# Fitting a minibinder to ribosomal protein bS16

The binder covers a surface of bacterial bS16, a protein of the small ribosomal subunit, where helices lie beside strands and loops. Arginines, tyrosines and threonines mingle there with nonpolar side chains.

Target sequence: MIKLRLRRMGKKRQPHYRIVAAEARWPRDGRFIEVIGYYNPRTDPYTLEVNVERARWWLEHGAQPTDTVRALLVRAGVLPPRQQNEAKRETAETAQPEA

Starting binder, 94 residues: GEADDAYLRSLSILEDEEASEDDYRAVMERIRRGADEGIDPALLAAFARRSARSPENIEEAESLLRRLMERYADRKRLRRLFAAAFRRLRRLLQ

Predicted starting complex, target first:
């Protein structure tokens, strides 16, 4: 399973991240397939850069973002915000649904 | 906004296994303040996973989630929110 997840880059106490596509079973800070973005929470405002075309491609091909990456992709305009629209379906409310 | 920035930072801290203890505890205190701090299922799931890997904080995290369940006992949606996080933490400790 391919995930879109943060990969730490930067030294101790200076965390910033690449957003990467990688196999779920690979170590978080090890091997990856492709860099699709960059997130630096230490700047004010935070820095977020996303290669939208590549992010959409991975999502269309079944890659699953982590909770943080999903939130970042919403802010980048790649994914819509989770919103209760006029016709909400009452499914999987007891599971951990994608928010 | 400032609240949105804090939410993203909290999520990234909880998913960063090398985050400092001070950063982790700041997120815990944000959760302790309760539902008015933009707490959602994703943040709480990340909190449970991170806490399960933190032997020095496991008991405090479990107690916190239990007290939040009790604090919001008559707010069904909020009670279920914290209960799900509590059950996740307990499952991860098995």

All structures, and all judgments of whether a mutation helps or harms binding, come from computation rather than measurement. Each step mutates the parent sequence, the best design so far, and is compared with it. Mutations are carried forward only where stated.

## Helix 1 and its surroundings

Step 1 is S12F/R88N. Binder S12, in helix 1, grazes target L6, Y17, Y39, P41 and T68, while R88, in binder helix 5, has no steady contact. The variant is a poorer predicted binder and cannot be placed reliably. Phenylalanine may crowd this enclosed spot, though R88N could also contribute.

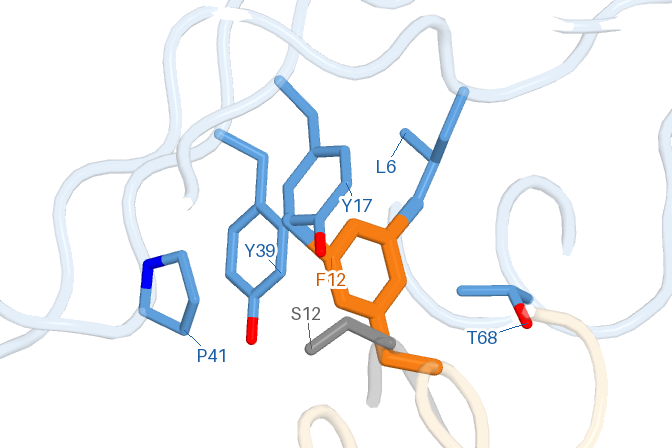
S12F is shown with the old side chain gray, the new one orange, and target L6, Y17, Y39, P41 and T68 blue. These views use one predicted model apiece and draw its polar contacts as dashes; the discussion ignores those that don't recur across predictions.

Step 2, L11F/D16K, replaces a leucine lying against target D67 and T68, and a loop aspartate that forms a salt bridge with target R8 and a hydrogen bond with Y17. The result is a poorer predicted binder of uncertain placement. Repulsion between lysine and R8 is one plausible cause.

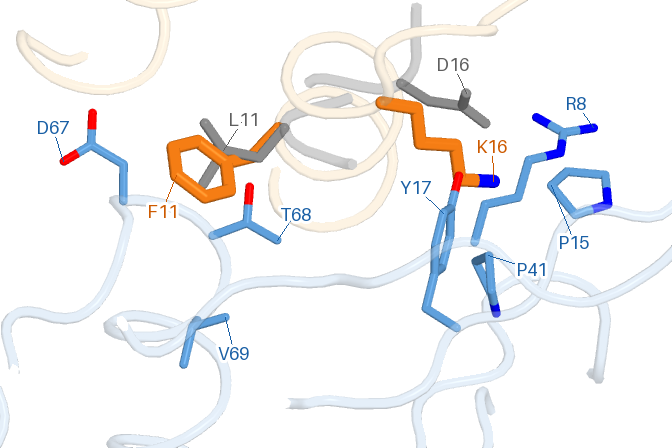
L11F/D16K is overlaid on the parent's pose near target R8, Y17, D67 and T68.

In step 3, D4A/R88M, binder D4 starts out salt-bridged to target R75, and binder R88 has no regular target partner. This pair makes a poorer predicted binder. Its position is unresolved, but alanine cannot pair with a charge, which may explain the decline.

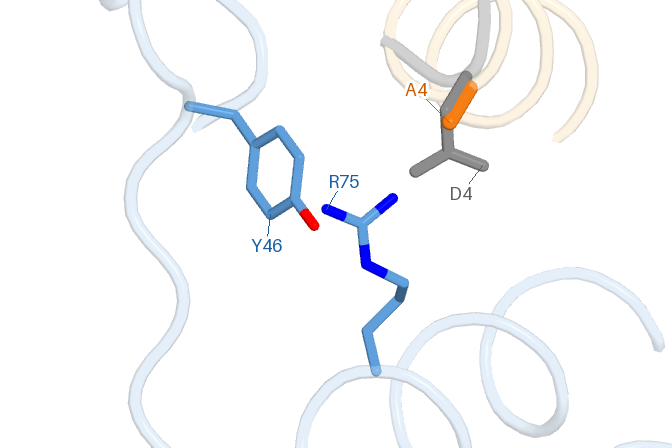
D4A appears beside target Y46 and R75.

Step 4, S12A/G38D, changes the lightly touching serine and a binder loop glycine with no lasting contact. A poorer predicted binder results, without a dependable pose. Either the lost hydroxyl or reduced loop flexibility could be responsible.

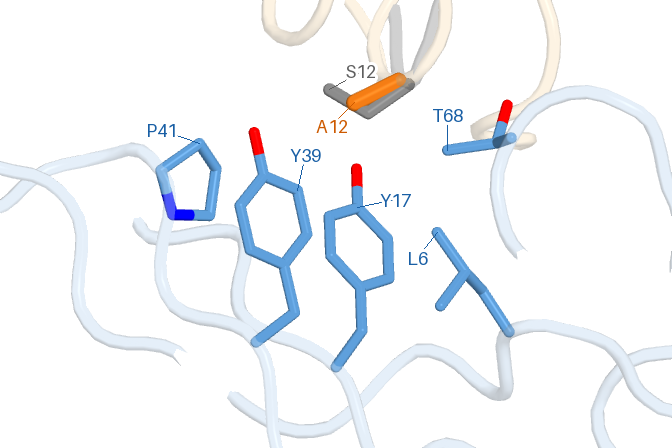
S12A is overlaid on the parent's pose among target L6, Y17, Y39, P41 and T68.

Step 5 is D4F/L8Y. Binder D4 pairs with target R75, and binder L8 nestles among target Y46, A71, L72 and R75. The variant is a poorer predicted binder, with no clear placement. The rings remove a charge and may overfill the space that leucine occupies.

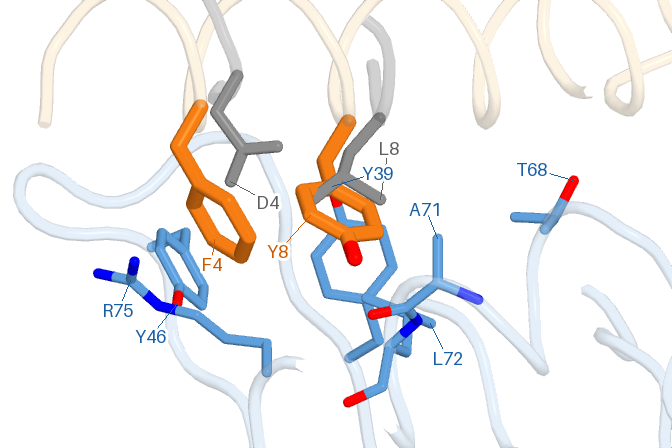
D4F/L8Y is drawn with target Y46, A71, L72 and R75.

## The supporting helices and position 12

Step 6, Y24F/P41E, alters binder helices 2 and 3 at positions lacking steady target contact. It yields a better predicted binder and becomes the parent sequence. The pose shifts, yet neither new residue engages the target, so direct contacts do not explain the gain. Replacing proline might change how helix 3 sits.

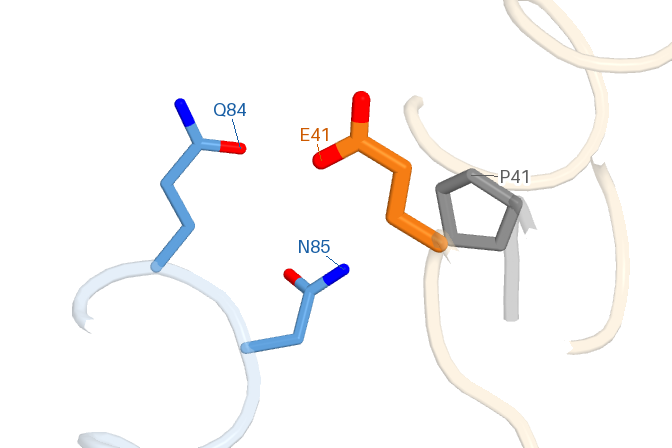
Binder mutation P41E is shown with target Q84 and N85.

Step 7 is S12A/A45G. Binder S12 now brushes target L6, Y17, Y39 and T68, while A45, in binder helix 3, has no consistent contact. The variant is a far better predicted binder, and both mutations are kept. A12 rests against target Y17, and G45 stays out of steady contact. A small nonpolar group may suit that ring, but S12A also appeared in the poorer variant of step 4, so its partner mutation or background matters.

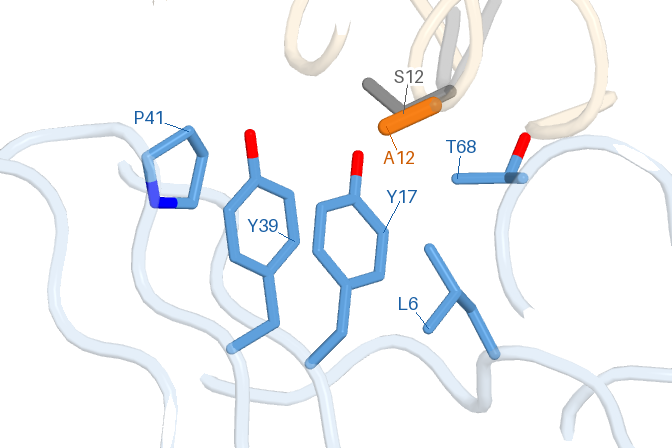
S12A is shown among target L6, Y17, Y39, P41 and T68.

## The ends of helix 1 and the adjoining loop

Step 8, D4Y, changes only the aspartate paired with target R75. It gives a far poorer predicted binder. In a shifted pose, tyrosine leans on R75 and hydrogen-bonds to the backbone of target A71, while binder E15 and D16 gain contacts with target R28. These apparently cannot replace the salt bridge.

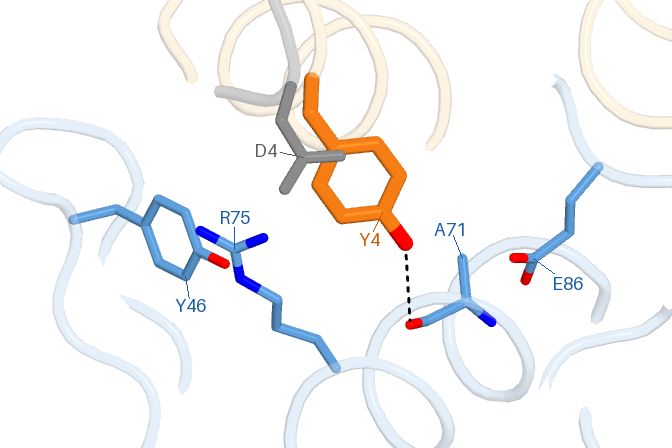
D4Y is drawn with target Y46, A71, R75 and E86.

Step 9 is E15N/E17D. Binder E15 hydrogen-bonds to target T66 and T68 and to the backbone of D67 and T68; binder E17 forms a salt bridge with target R28. The outcome is a far poorer predicted binder with no trustworthy pose. Both replacements are shorter and may fail to reach their partners.

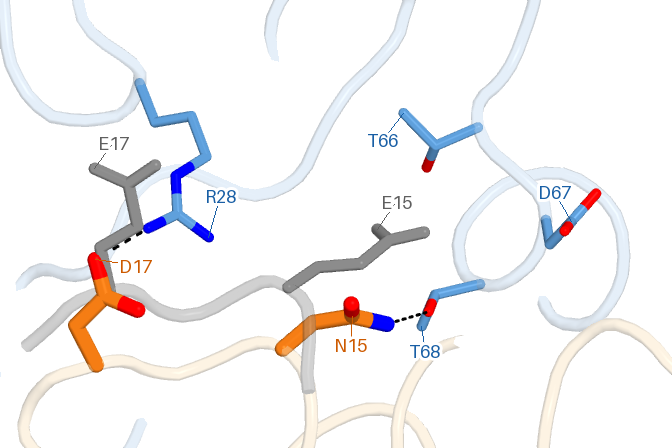
E15N/E17D appears with target R28, T66, D67 and T68.

Step 10, D4N/L78T, changes the partner of target R75 and a helix 5 leucine without steady contact. This is a much poorer predicted binder. N4 touches and hydrogen-bonds to R75, and T78 gains hydrogen bonds to target E90. A neutral amide probably substitutes badly for the charge, although losing leucine could also disturb the binder's fold.

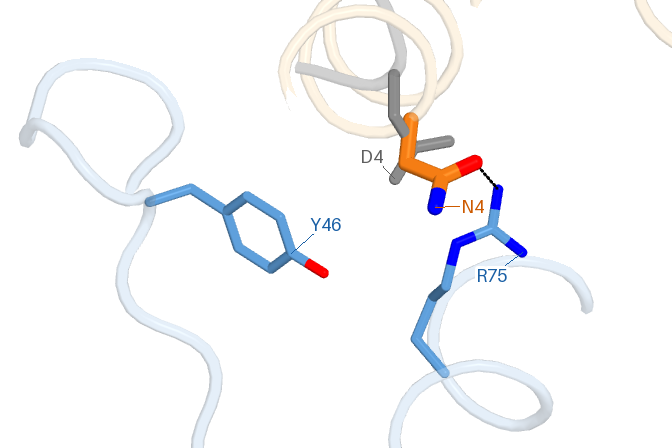
D4N is shown beside target Y46 and R75.

In step 11, R9P/E15Q, the original arginine lies against target P41 and the glutamate bonds to target T66 through T68. A far poorer predicted binder emerges, and its placement is uncertain. Proline may distort helix 1, or glutamine may fit the hydrogen bond network less well.

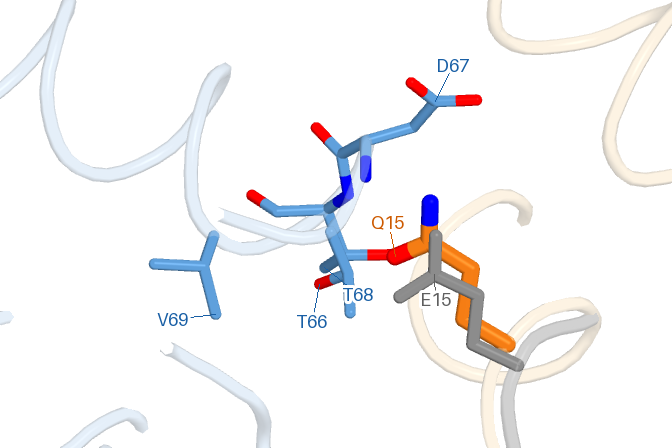
E15Q is overlaid on the parent's pose near target T66, D67, T68 and V69.

Step 12, D16L, replaces only the aspartate bonded to target R8 and Y17. The variant is a far poorer predicted binder, lacking a reliable pose. Leucine has a similar branched shape but cannot form those bonds, suggesting that the carboxylate is what matters.

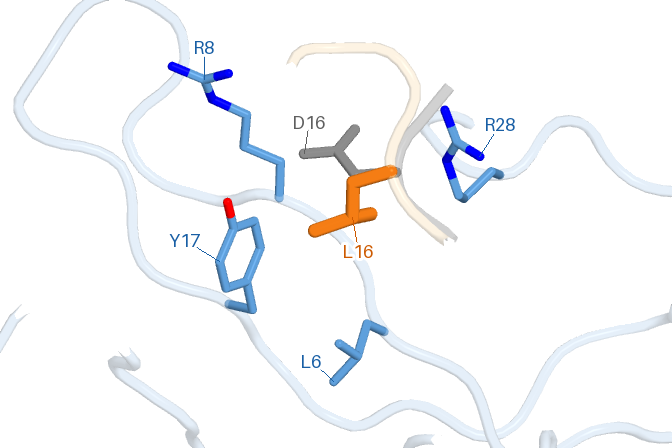
D16L is drawn with target L6, R8, Y17 and R28.

## The periphery and the arginine-facing contacts

Step 13 is K76P, at a binder helix 5 position with no steady target contact. It produces a better predicted binder and joins the parent sequence. P76 makes no lasting contact either, but the pose shifts. Binder E15 trades its hydrogen bonds to the backbone of target D67 and T68 for bonding to the backbone of L6, settles against L6 and T66, and leaves the like charge of D67. The benefit may therefore be indirect.

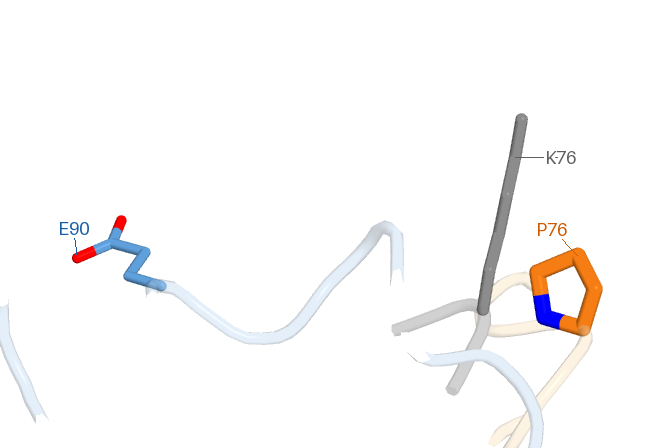
K76P is shown with target E90.

Step 14, A19E, changes a binder loop alanine that just skims target R8. The result is a far poorer predicted binder, even though E19 forms a salt bridge with R8 in a shifted pose. That contact does not explain the loss; perhaps the already acidic loop tolerates further charge badly.

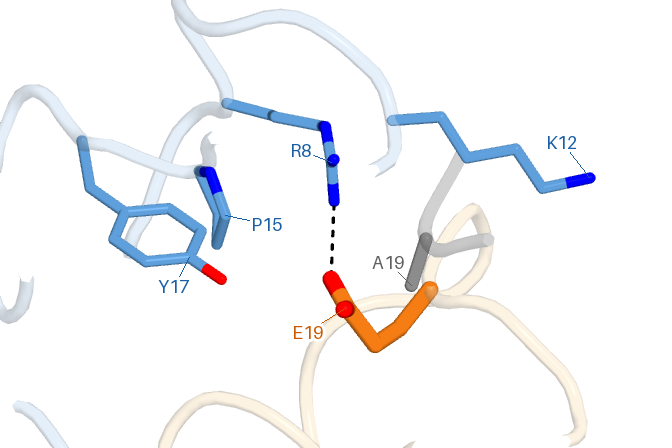
A19E appears with target R8, K12, P15 and Y17.

Step 15 is E15D/S20T. Binder E15 bonds to target L6, T66 and T68, and binder S20 lightly meets target K12. The pair makes a poorer predicted binder. As the pose moves, D15 loses that network and hydrogen-bonds through its backbone to target R28, while T20 has no steady contact. Aspartate keeps the charge, so reach probably matters.

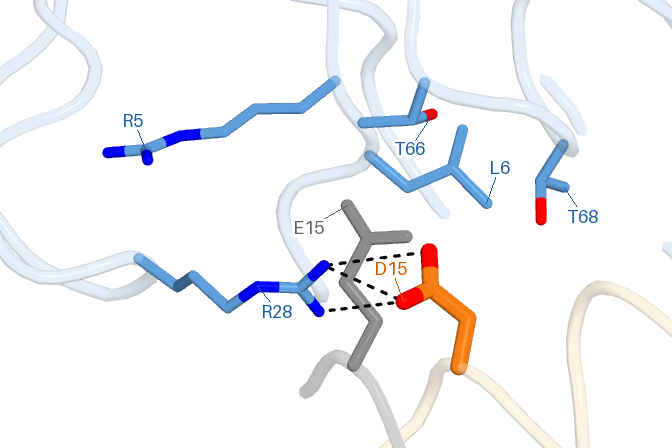
E15D is drawn with target R5, L6, R28, T66 and T68.

Step 16, D4N/E17R, replaces the acids paired with target R75 and R28. It gives a far poorer predicted binder with a shifted pose. N4 hydrogen-bonds to R75, and R17 lies against the like-charged R28. Losing the salt bridges and adding repulsion are likely causes.

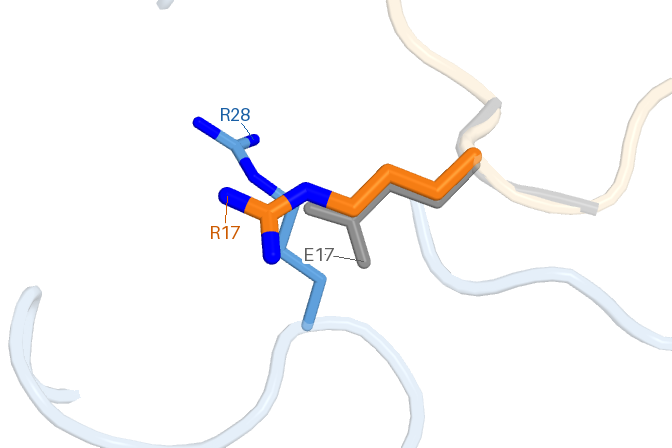
E17R is shown beside target R28.

Step 17 is L11R/D16Y. Binder L11 touches target T68 and hydrogen-bonds to it through the backbone, while binder D16 holds target R8 and Y17. The variant is a far poorer predicted binder and cannot be positioned with confidence. Loss of the carboxylate may suffice, as in step 12, so the effect of L11R is unknown.

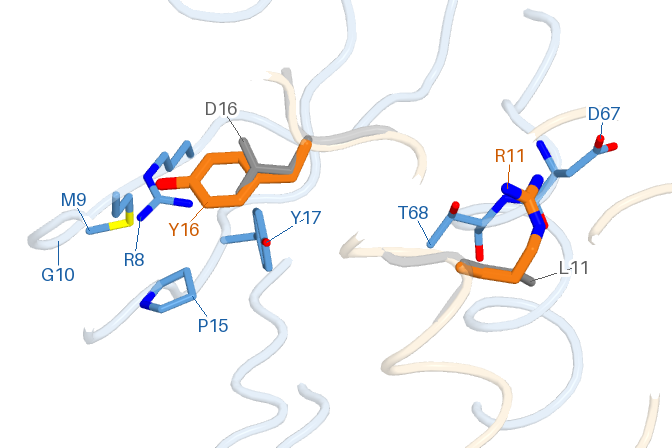
L11R/D16Y is overlaid on the parent's pose near target R8, Y17, D67 and T68.

## The whole interface

The best design comes from step 13 and carries S12A/Y24F/P41E/A45G/K76P. It is a far better predicted binder than the start, with a confidently modelled interface.

Final sequence: GEADDAYLRSLAILEDEEASEDDFRAVMERIRRGADEGIDEALLGAFARRSARSPENIEEAESLLRRLMERYADRPRLRRLFAAAFRRLRRLLQ

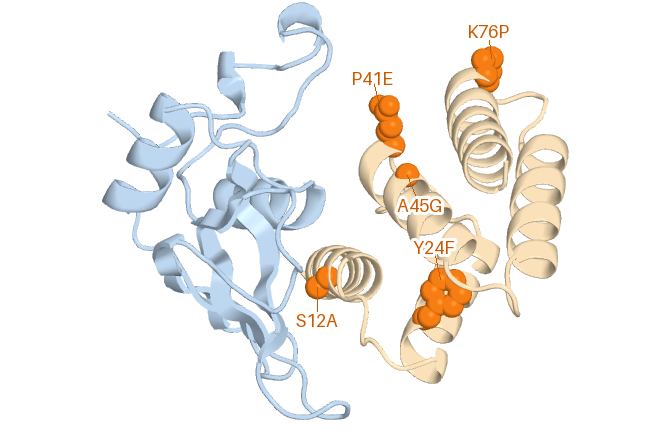
The final complex shows the target pale blue, the binder pale orange, and side chains that differ from the start as orange spheres.

The predictions favor a helix with a compact nonpolar face: binder L8 against target Y46, A71 and L72, binder L11 against target T68, and binder A12 against target Y17 and Y39. Variants with bulkier residues here fare worse, though each carries a second mutation.

Around this face, they favor precisely placed acids. Binder D4, D16 and E17 pair with target R75, R8 and R28, respectively, and binder E15 has the length to reach target L6, T66 and T68. Single mutations support D4 and D16 most directly. Positions without steady contacts can also matter, as K76P shows.

The predictions argue against removing those acids or adding another at binder position 19. On the weaker evidence of paired mutations, they also disfavor shortening E15 or E17, reversing the loop's charges, and placing proline within helix 1.